# Reshaping a minibinder's interface with UPF0342 protein GX480_00600

The target is UPF0342 protein GX480_00600, from Clostridia.

Target sequence: MNLYDHAHNLARALKESSEYKGLLEAKKKLEADPKNKEMLLDFRRCQWEMEKAKAFRKEIDELTERRMSQLAELVSANPTIQNYLMAEFRFGQVMADIQKILSDAVSEWFKSAAEFVVEDEE

Starting binder sequence: MSKKERKKIKKKFKKEYKKLSKLYNIISKRFDEASKEYKRMKKDPKADKKEIRFVFLRLAGRQRMPNELYSAIQNVVIKFMKDMSQ

The predicted pose of the binder on its target:
Amino acid sequence: MNLYDHAHNLARALKESSEYKGLLEAKKKLEADPKNKEMLLDFRRCQWEMEKAKAFRKEIDELTERRMSQLAELVSANPTIQNYLMAEFRFGQVMADIQKILSDAVSEWFKSAAEFVVEDEE
Amino acid sequence: MSKKERKKIKKKFKKEYKKLSKLYNIISKRFDEASKEYKRMKKDPKADKKEIRFVFLRLAGRQRMPNELYSAIQNVVIKFMKDMSQ
């Protein structure tokens, strides 16, 4: 079995996984009401802005914090959104595990590039 | 490829790699913090279910960011290696 046959087998296993099927079902329910999808997108934009501000040690104004709290309340209380987030999280862990397996297998390729950076900085 | 072009490619790579790596490490640590908090609260019979949902919102959001950043770093490395081989 060649390299691409193995890749297709992995893709098939992912497509058949309970995590992926659960994500698709939850996504369909989320998208059935555009208000739920828009609310989740607004929450994610706000969440990303706050995480970036914290990572760069920037102050977050009171209005943004209040908006985040309001969106978090609405999102946490919405069963359709919550089911989607849980399904997305579970599948995200599967994908993260696969990414790590693949990147570990070819780590020498990536290590060569990092060595160029380290060499020049010294 | 000329020495001038090679130096320019290395400078661009270093800048992009350093910025993305710093952000990845910061957000990855914040993901680990949320993961520990979520696990602790789920095991605590006295924990408020509403607060557990808020901790989960932080955990789920922080999962996406590290995965996307990791992919971006890999793409920067791949582009650097292609540019240097020409």

No experiments stand behind the structures or binding outcomes described here; all are predictions.

## Around target F89 and E51

The first variant carries Q63H, in the binder's second helix. In the starting design, which serves as the parent, Q63 lies against target F89 and G92 and hydrogen bonds to target Q93 and the F89 backbone. The Q63H variant is predicted to bind about equally well, and the parent is kept.

H63 rests on target G92 and Q93 and bonds to the Q93 backbone. One polar contact appears to stand in for another, with no net advantage.

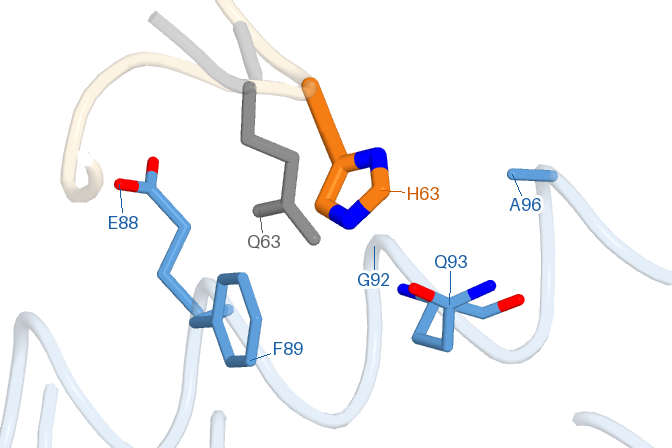
Q63H near target F89, G92 and Q93, with the old side chain in gray, the new one in orange and target residues in blue. Here and below, any dashes link polar atoms that lie close in one sampled model; some don't hold up in repeat predictions, and the text doesn't count them.

R30G removes a first-helix side chain that forms a salt bridge with target E51 and leans on target K54, despite sharing that lysine's positive charge. The predicted effect is a far looser hold on the target.

The variant cannot be placed on the target reliably, so its contacts are unknown. Losing the salt bridge is a plausible cause, and glycine may also destabilize the helix.

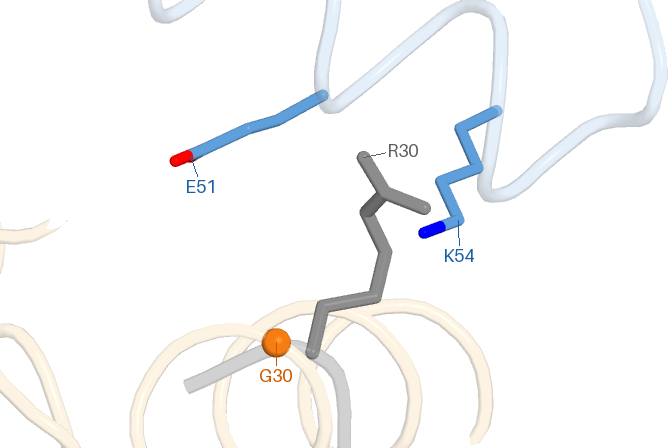
R30G beside target E51 and K54.

F31E+L59Y replaces one residue on each binder helix, both of which touch target F89. In the predictions, this pair underperforms the parent by a wide margin.

Again, no dependable bound structure emerges. Glutamate is generally a poor partner for an aromatic face, and tyrosine may crowd the space that leucine fills, but their effects cannot be separated.

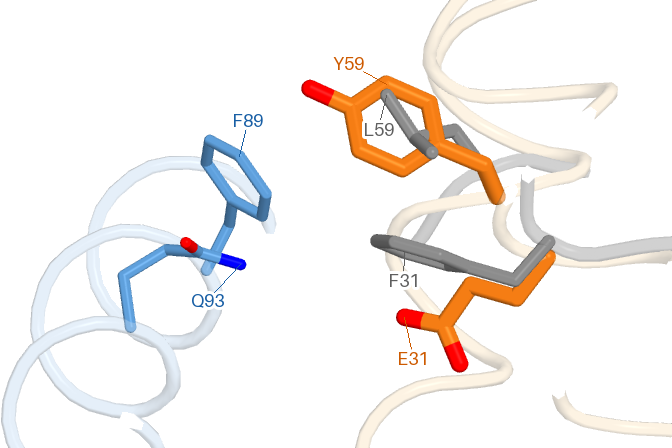
F31E+L59Y with target F89 and Q93.

## Target A55 and the C-terminal region

K10I+I26A alters two first-helix residues: K10, which forms a salt bridge with target D120, and I26, which sits against target A55. With both built in, the target is expected to find the binder a looser partner, though this result is uncertain.

I10 only grazes target D120, A26 still meets target A55, and binder F13 loses contact with target V117. The missing charge pair could matter, as could the smaller side chain at position 26.

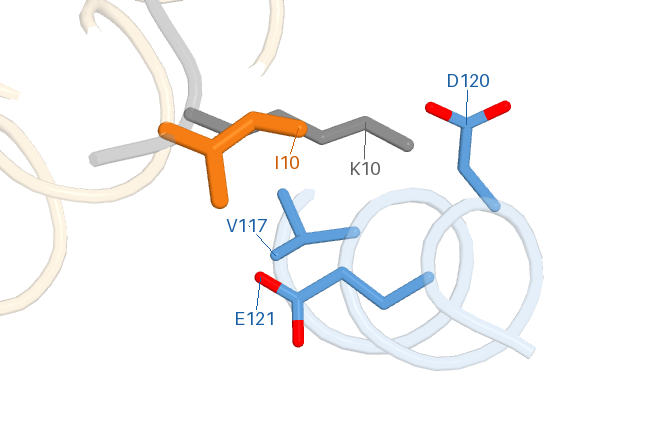
K10I near target V117, D120 and E121.

I26L changes only the binder residue facing target A55, swapping isoleucine for its isomer. This variant is predicted to bind worse than the parent.

L26 scarcely reaches target A55, and binder F31 loses its contact with target F89. Since leucine has the same size and similar hydrophobicity, side-chain shape is the likely difference.

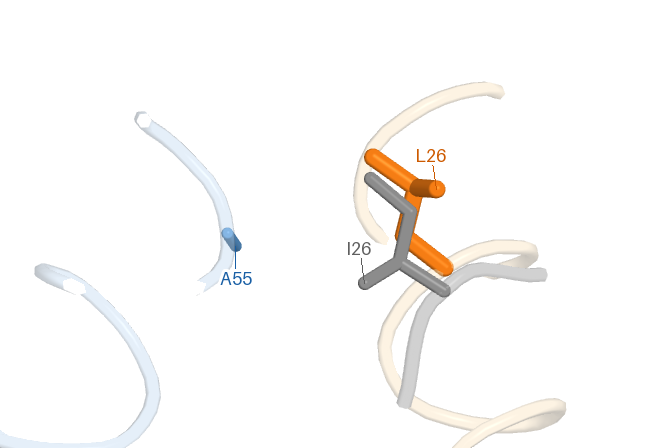
I26L opposite target A55.

## Around target S103 and W48

Y70T shortens a second-helix residue that touches target S103 and hydrogen bonds to it. The modelled hold on the target becomes far tighter, and this variant is the new parent.

T70 itself makes no lasting contact with the target. The gains lie elsewhere: binder E68 hydrogen bonds to target W48, and binder R30 bonds to the backbone of target K54 while no longer sitting close to its charge. Removing the bulky ring may let the binder settle into a better position. A residue can make attractive contacts and still be a poor choice for the interface as a whole.

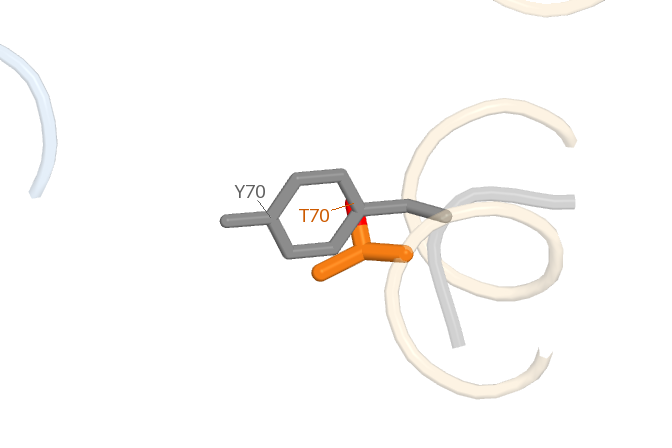
Y70T, with the old binder laid onto the new pose and no target residue near enough to draw.

With Y70T carried forward, L69R puts a charge on the neighboring binder residue, whose leucine rests against target W48. The variant's computed standing is far below the parent's.

R69 finds no stable partner on the target. The hydrogen bonds from binder E68 and R30 disappear, as does the contact between binder M65 and target Q47. Leucine probably provides a nonpolar seat for the tryptophan that helps keep the surrounding contacts aligned.

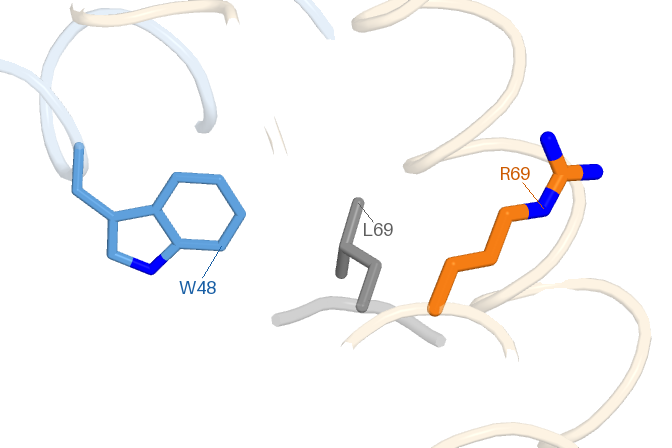
L69R beside target W48.

I26F+T70F introduces two aromatic rings, one where binder I26 meets target A55 and one where binder T70 has no consistent contact. Built this way, the binder is predicted to be a looser partner.

F26 covers target K54 and A55, and F70 reaches target Q99, while binder R30 gives up its contacts with target K54 and lies against E51. Restoring bulk at position 70 may undo some of the benefit of Y70T, although this pair does not isolate either replacement.

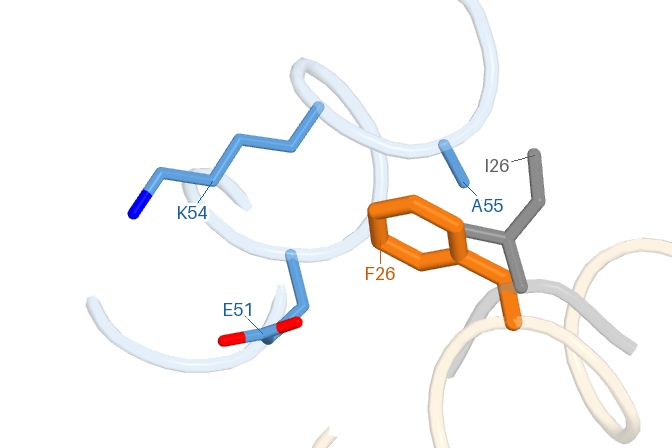
I26F among target E51, K54 and A55.

## The target's W48 to F56 stretch and the periphery

L23N+R30K changes two first-helix residues. L23 nestles among target W48, K52 and F56, while R30 pairs with target E51 and both touches and hydrogen bonds to target K54. The variant is predicted to bind far worse.

Of those three neighbors, N23 keeps only F56, and K30 merely brushes target A55. Binder E68 and L69 also lose target W48. Positive charge alone does not preserve the salt bridge here, and the polar asparagine probably weakens a hydrophobic cluster. Either could drive the decline.

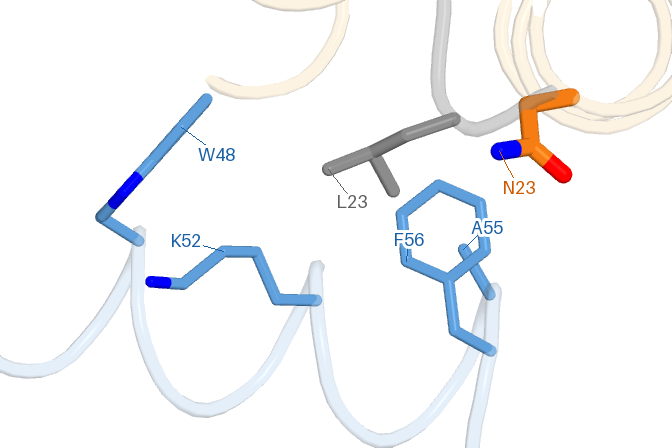
L23N with target W48, K52, A55 and F56.

M81F sits near the end of the binder's second helix, where the parent's methionine has no persistent target contact. The predicted effect is a looser hold.

F81 reaches target W109 and A113, but the hydrogen bonds from binder R30 to target K54 and from binder E68 to target W48 are lost. A new contact at the edge may shift the binder at the expense of more central ones.

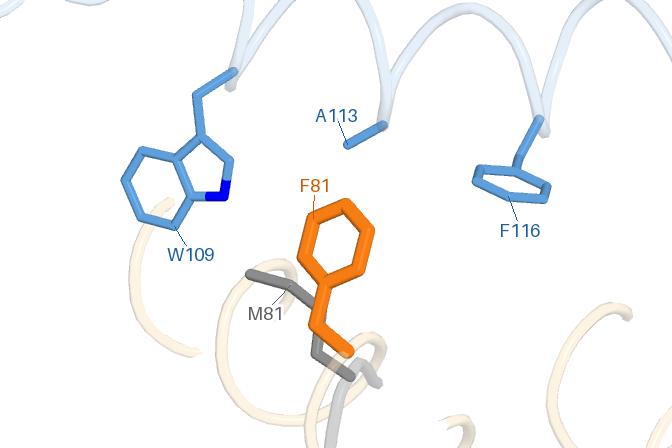
M81F near target W109, A113 and F116, with the old binder laid onto the new pose.

R30N+M65L replaces the binder arginine that engages target E51 and K54, along with a second-helix methionine lying across target Q47, W48 and E51. In the predictions, the pair falls far short of the parent.

No trustworthy bound arrangement is available to inspect. Asparagine lacks arginine's reach and charge, and branched leucine may fit less well than flexible methionine, but the share of each is unknown.

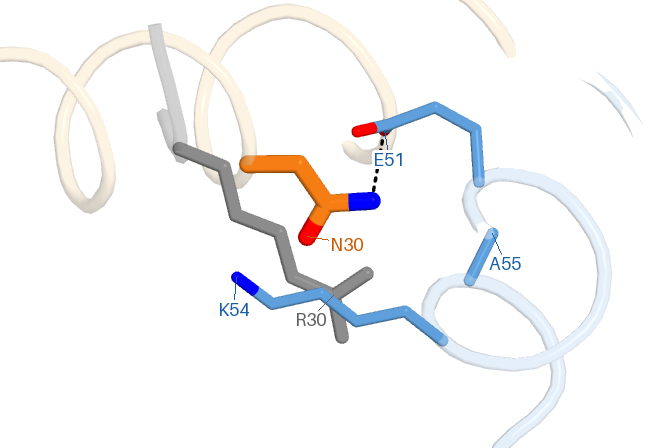
R30N near target E51, K54 and A55.

## Target R44 and the A72 to S76 patch

R64W replaces a second-helix arginine that lies against target R44, bringing two positive charges close together. With tryptophan there, the target is expected to find the binder a far looser partner.

W64 contacts target W48 instead. Binder E68 and R30 lose their hydrogen bonds, and binder L23 loses target K52. The large ring probably disturbs the arrangement around W48, outweighing any relief from repulsion. It also cannot form the salt bridge to target E88 that R64 makes in the starting design.

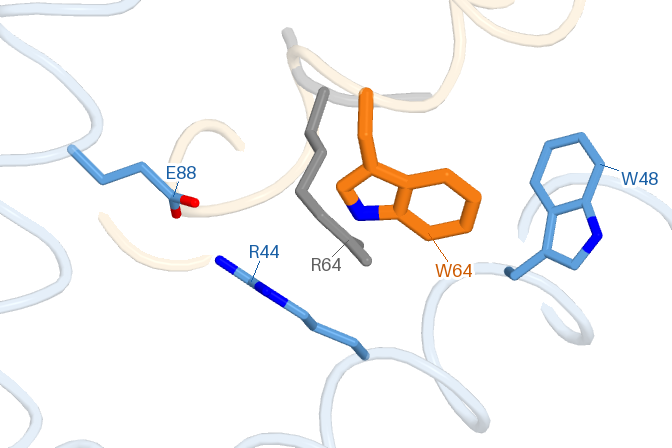
R64W with target R44, W48 and E88.

F54E puts an acid in the second helix, where phenylalanine covers target A72, E73 and S76. This variant is predicted to bind far worse.

E54 makes no sustained target contact, binder K50 loses its salt bridge to target E73, and binder L57 loses target V75. The likely cost is twofold: the ring's packing is gone, and a negative charge is introduced near the target's own glutamate.

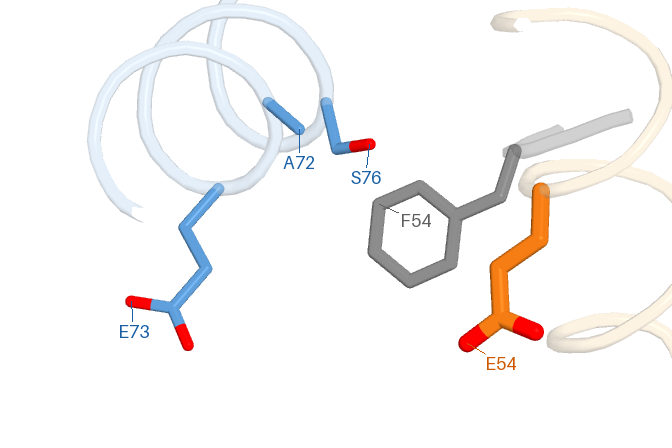
F54E opposite target A72, E73 and S76.

## The first helix against target A55 and F89

I26L is now tried in the parent carrying Y70T, where binder I26 still rests on target A55. The computed hold on the target is far looser.

L26 keeps that contact, while binder R30 loses its bond to the backbone of target K54 and binder R53 gains contacts with target S76. These modest shifts do not explain so large a drop, but leucine is disfavored in both backgrounds.

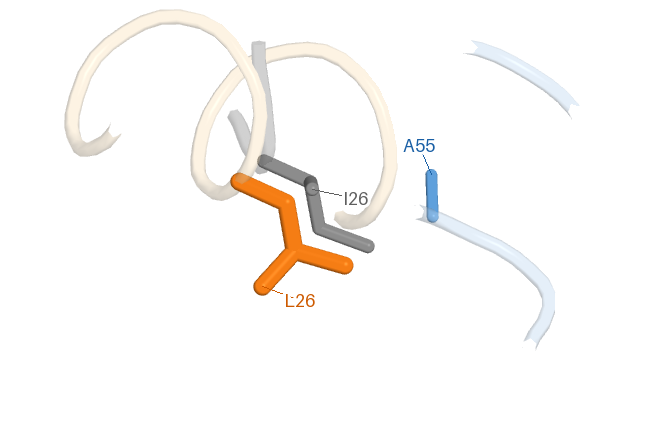
I26L beside target A55.

I26M offers an unbranched, flexible side chain in place of the isoleucine touching target A55. It is predicted to underperform the parent.

M26 also reaches A55, but binder R30 loses its backbone bond to target K54 and sits near that lysine's charge. Simply touching A55 seems insufficient, and the shape at position 26 may influence how the nearby arginine lies.

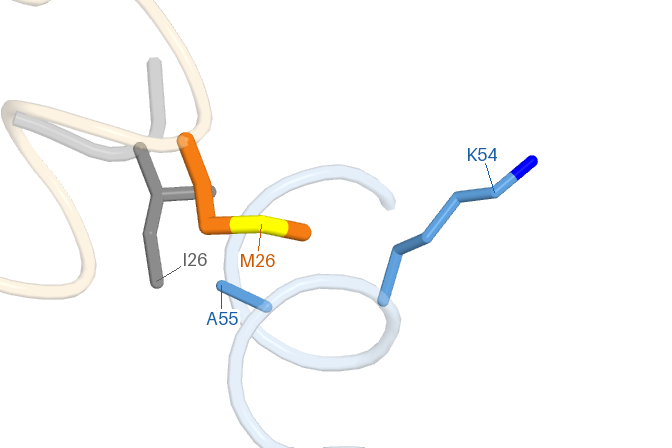
I26M with target K54 and A55.

I26F+F31Y enlarges the binder residue on target A55 and adds a hydroxyl to the binder ring that contacts target F89. With both built in, the binder is predicted to be a tighter partner, and it becomes the parent.

F26 spans target K54 and A55, and Y31 trades the F89 contact for a hydrogen bond to target Q93. Binder I27 and R30 gain packing against target E51. R30 loses its backbone bond to target K54, so that bond is evidently dispensable. Broader packing and the new hydrogen bond may both help, but neither replacement is tested alone, and I26F fares worse when paired with T70F.

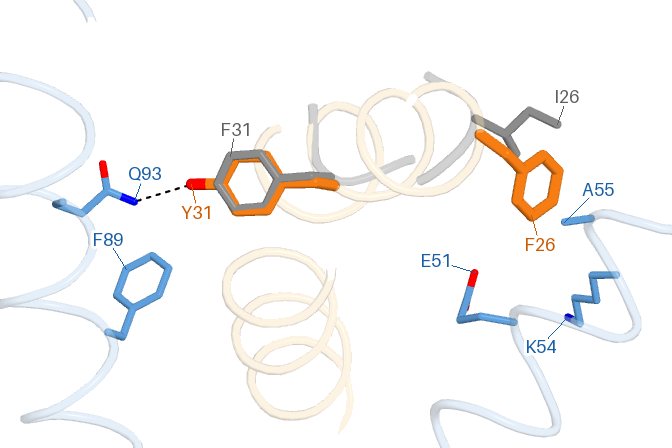
I26F+F31Y with target E51, K54, A55, F89 and Q93.

## The whole interface

The best design overall carries I26F+F31Y+Y70T. It is predicted to bind far better than the starting design, and its interface is modelled with confidence.

Final binder sequence: MSKKERKKIKKKFKKEYKKLSKLYNFISKRYDEASKEYKRMKKDPKADKKEIRFVFLRLAGRQRMPNELTSAIQNVVIKFMKDMSQ

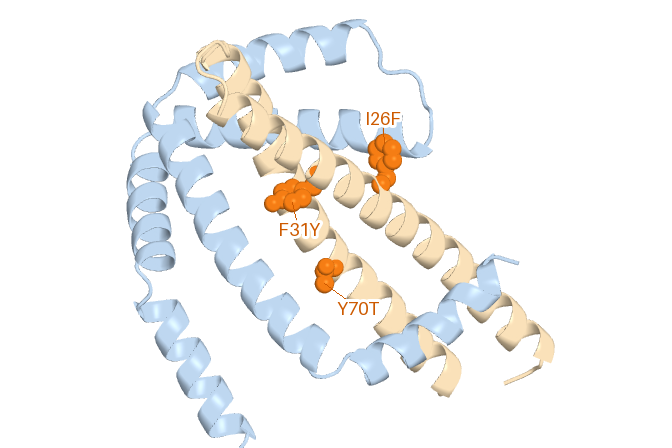
The final complex, with the target in pale blue, the binder in pale orange and side chains that differ from the start as orange spheres.

The predictions favor hydrophobic side chains on the target's main patches: binder L23, I27, M65 and L69 around target W48, binder F54 and L57 on target A72 to S76, and binder F56 and L59 against target F89. Single replacements support F54 and L69 directly, while the others rest on modelled contacts or paired changes.

Among polar contacts, they favor binder R30 reaching target E51 and binder R64 near target R44 and E88, with binder E68 bonding to target W48. Binder position 63 accepts glutamine or histidine. Position 70 does best with the small threonine, and phenylalanine at 26 is favored in combination with tyrosine at 31.

In the binder, the predictions argue against charges in place of F54 or L69, shortening R30, tryptophan at 64, and leucine or methionine at 26. They also disfavor aromatic rings at 70 and 81, where extra contacts appear to come at a cost to the rest of the interface.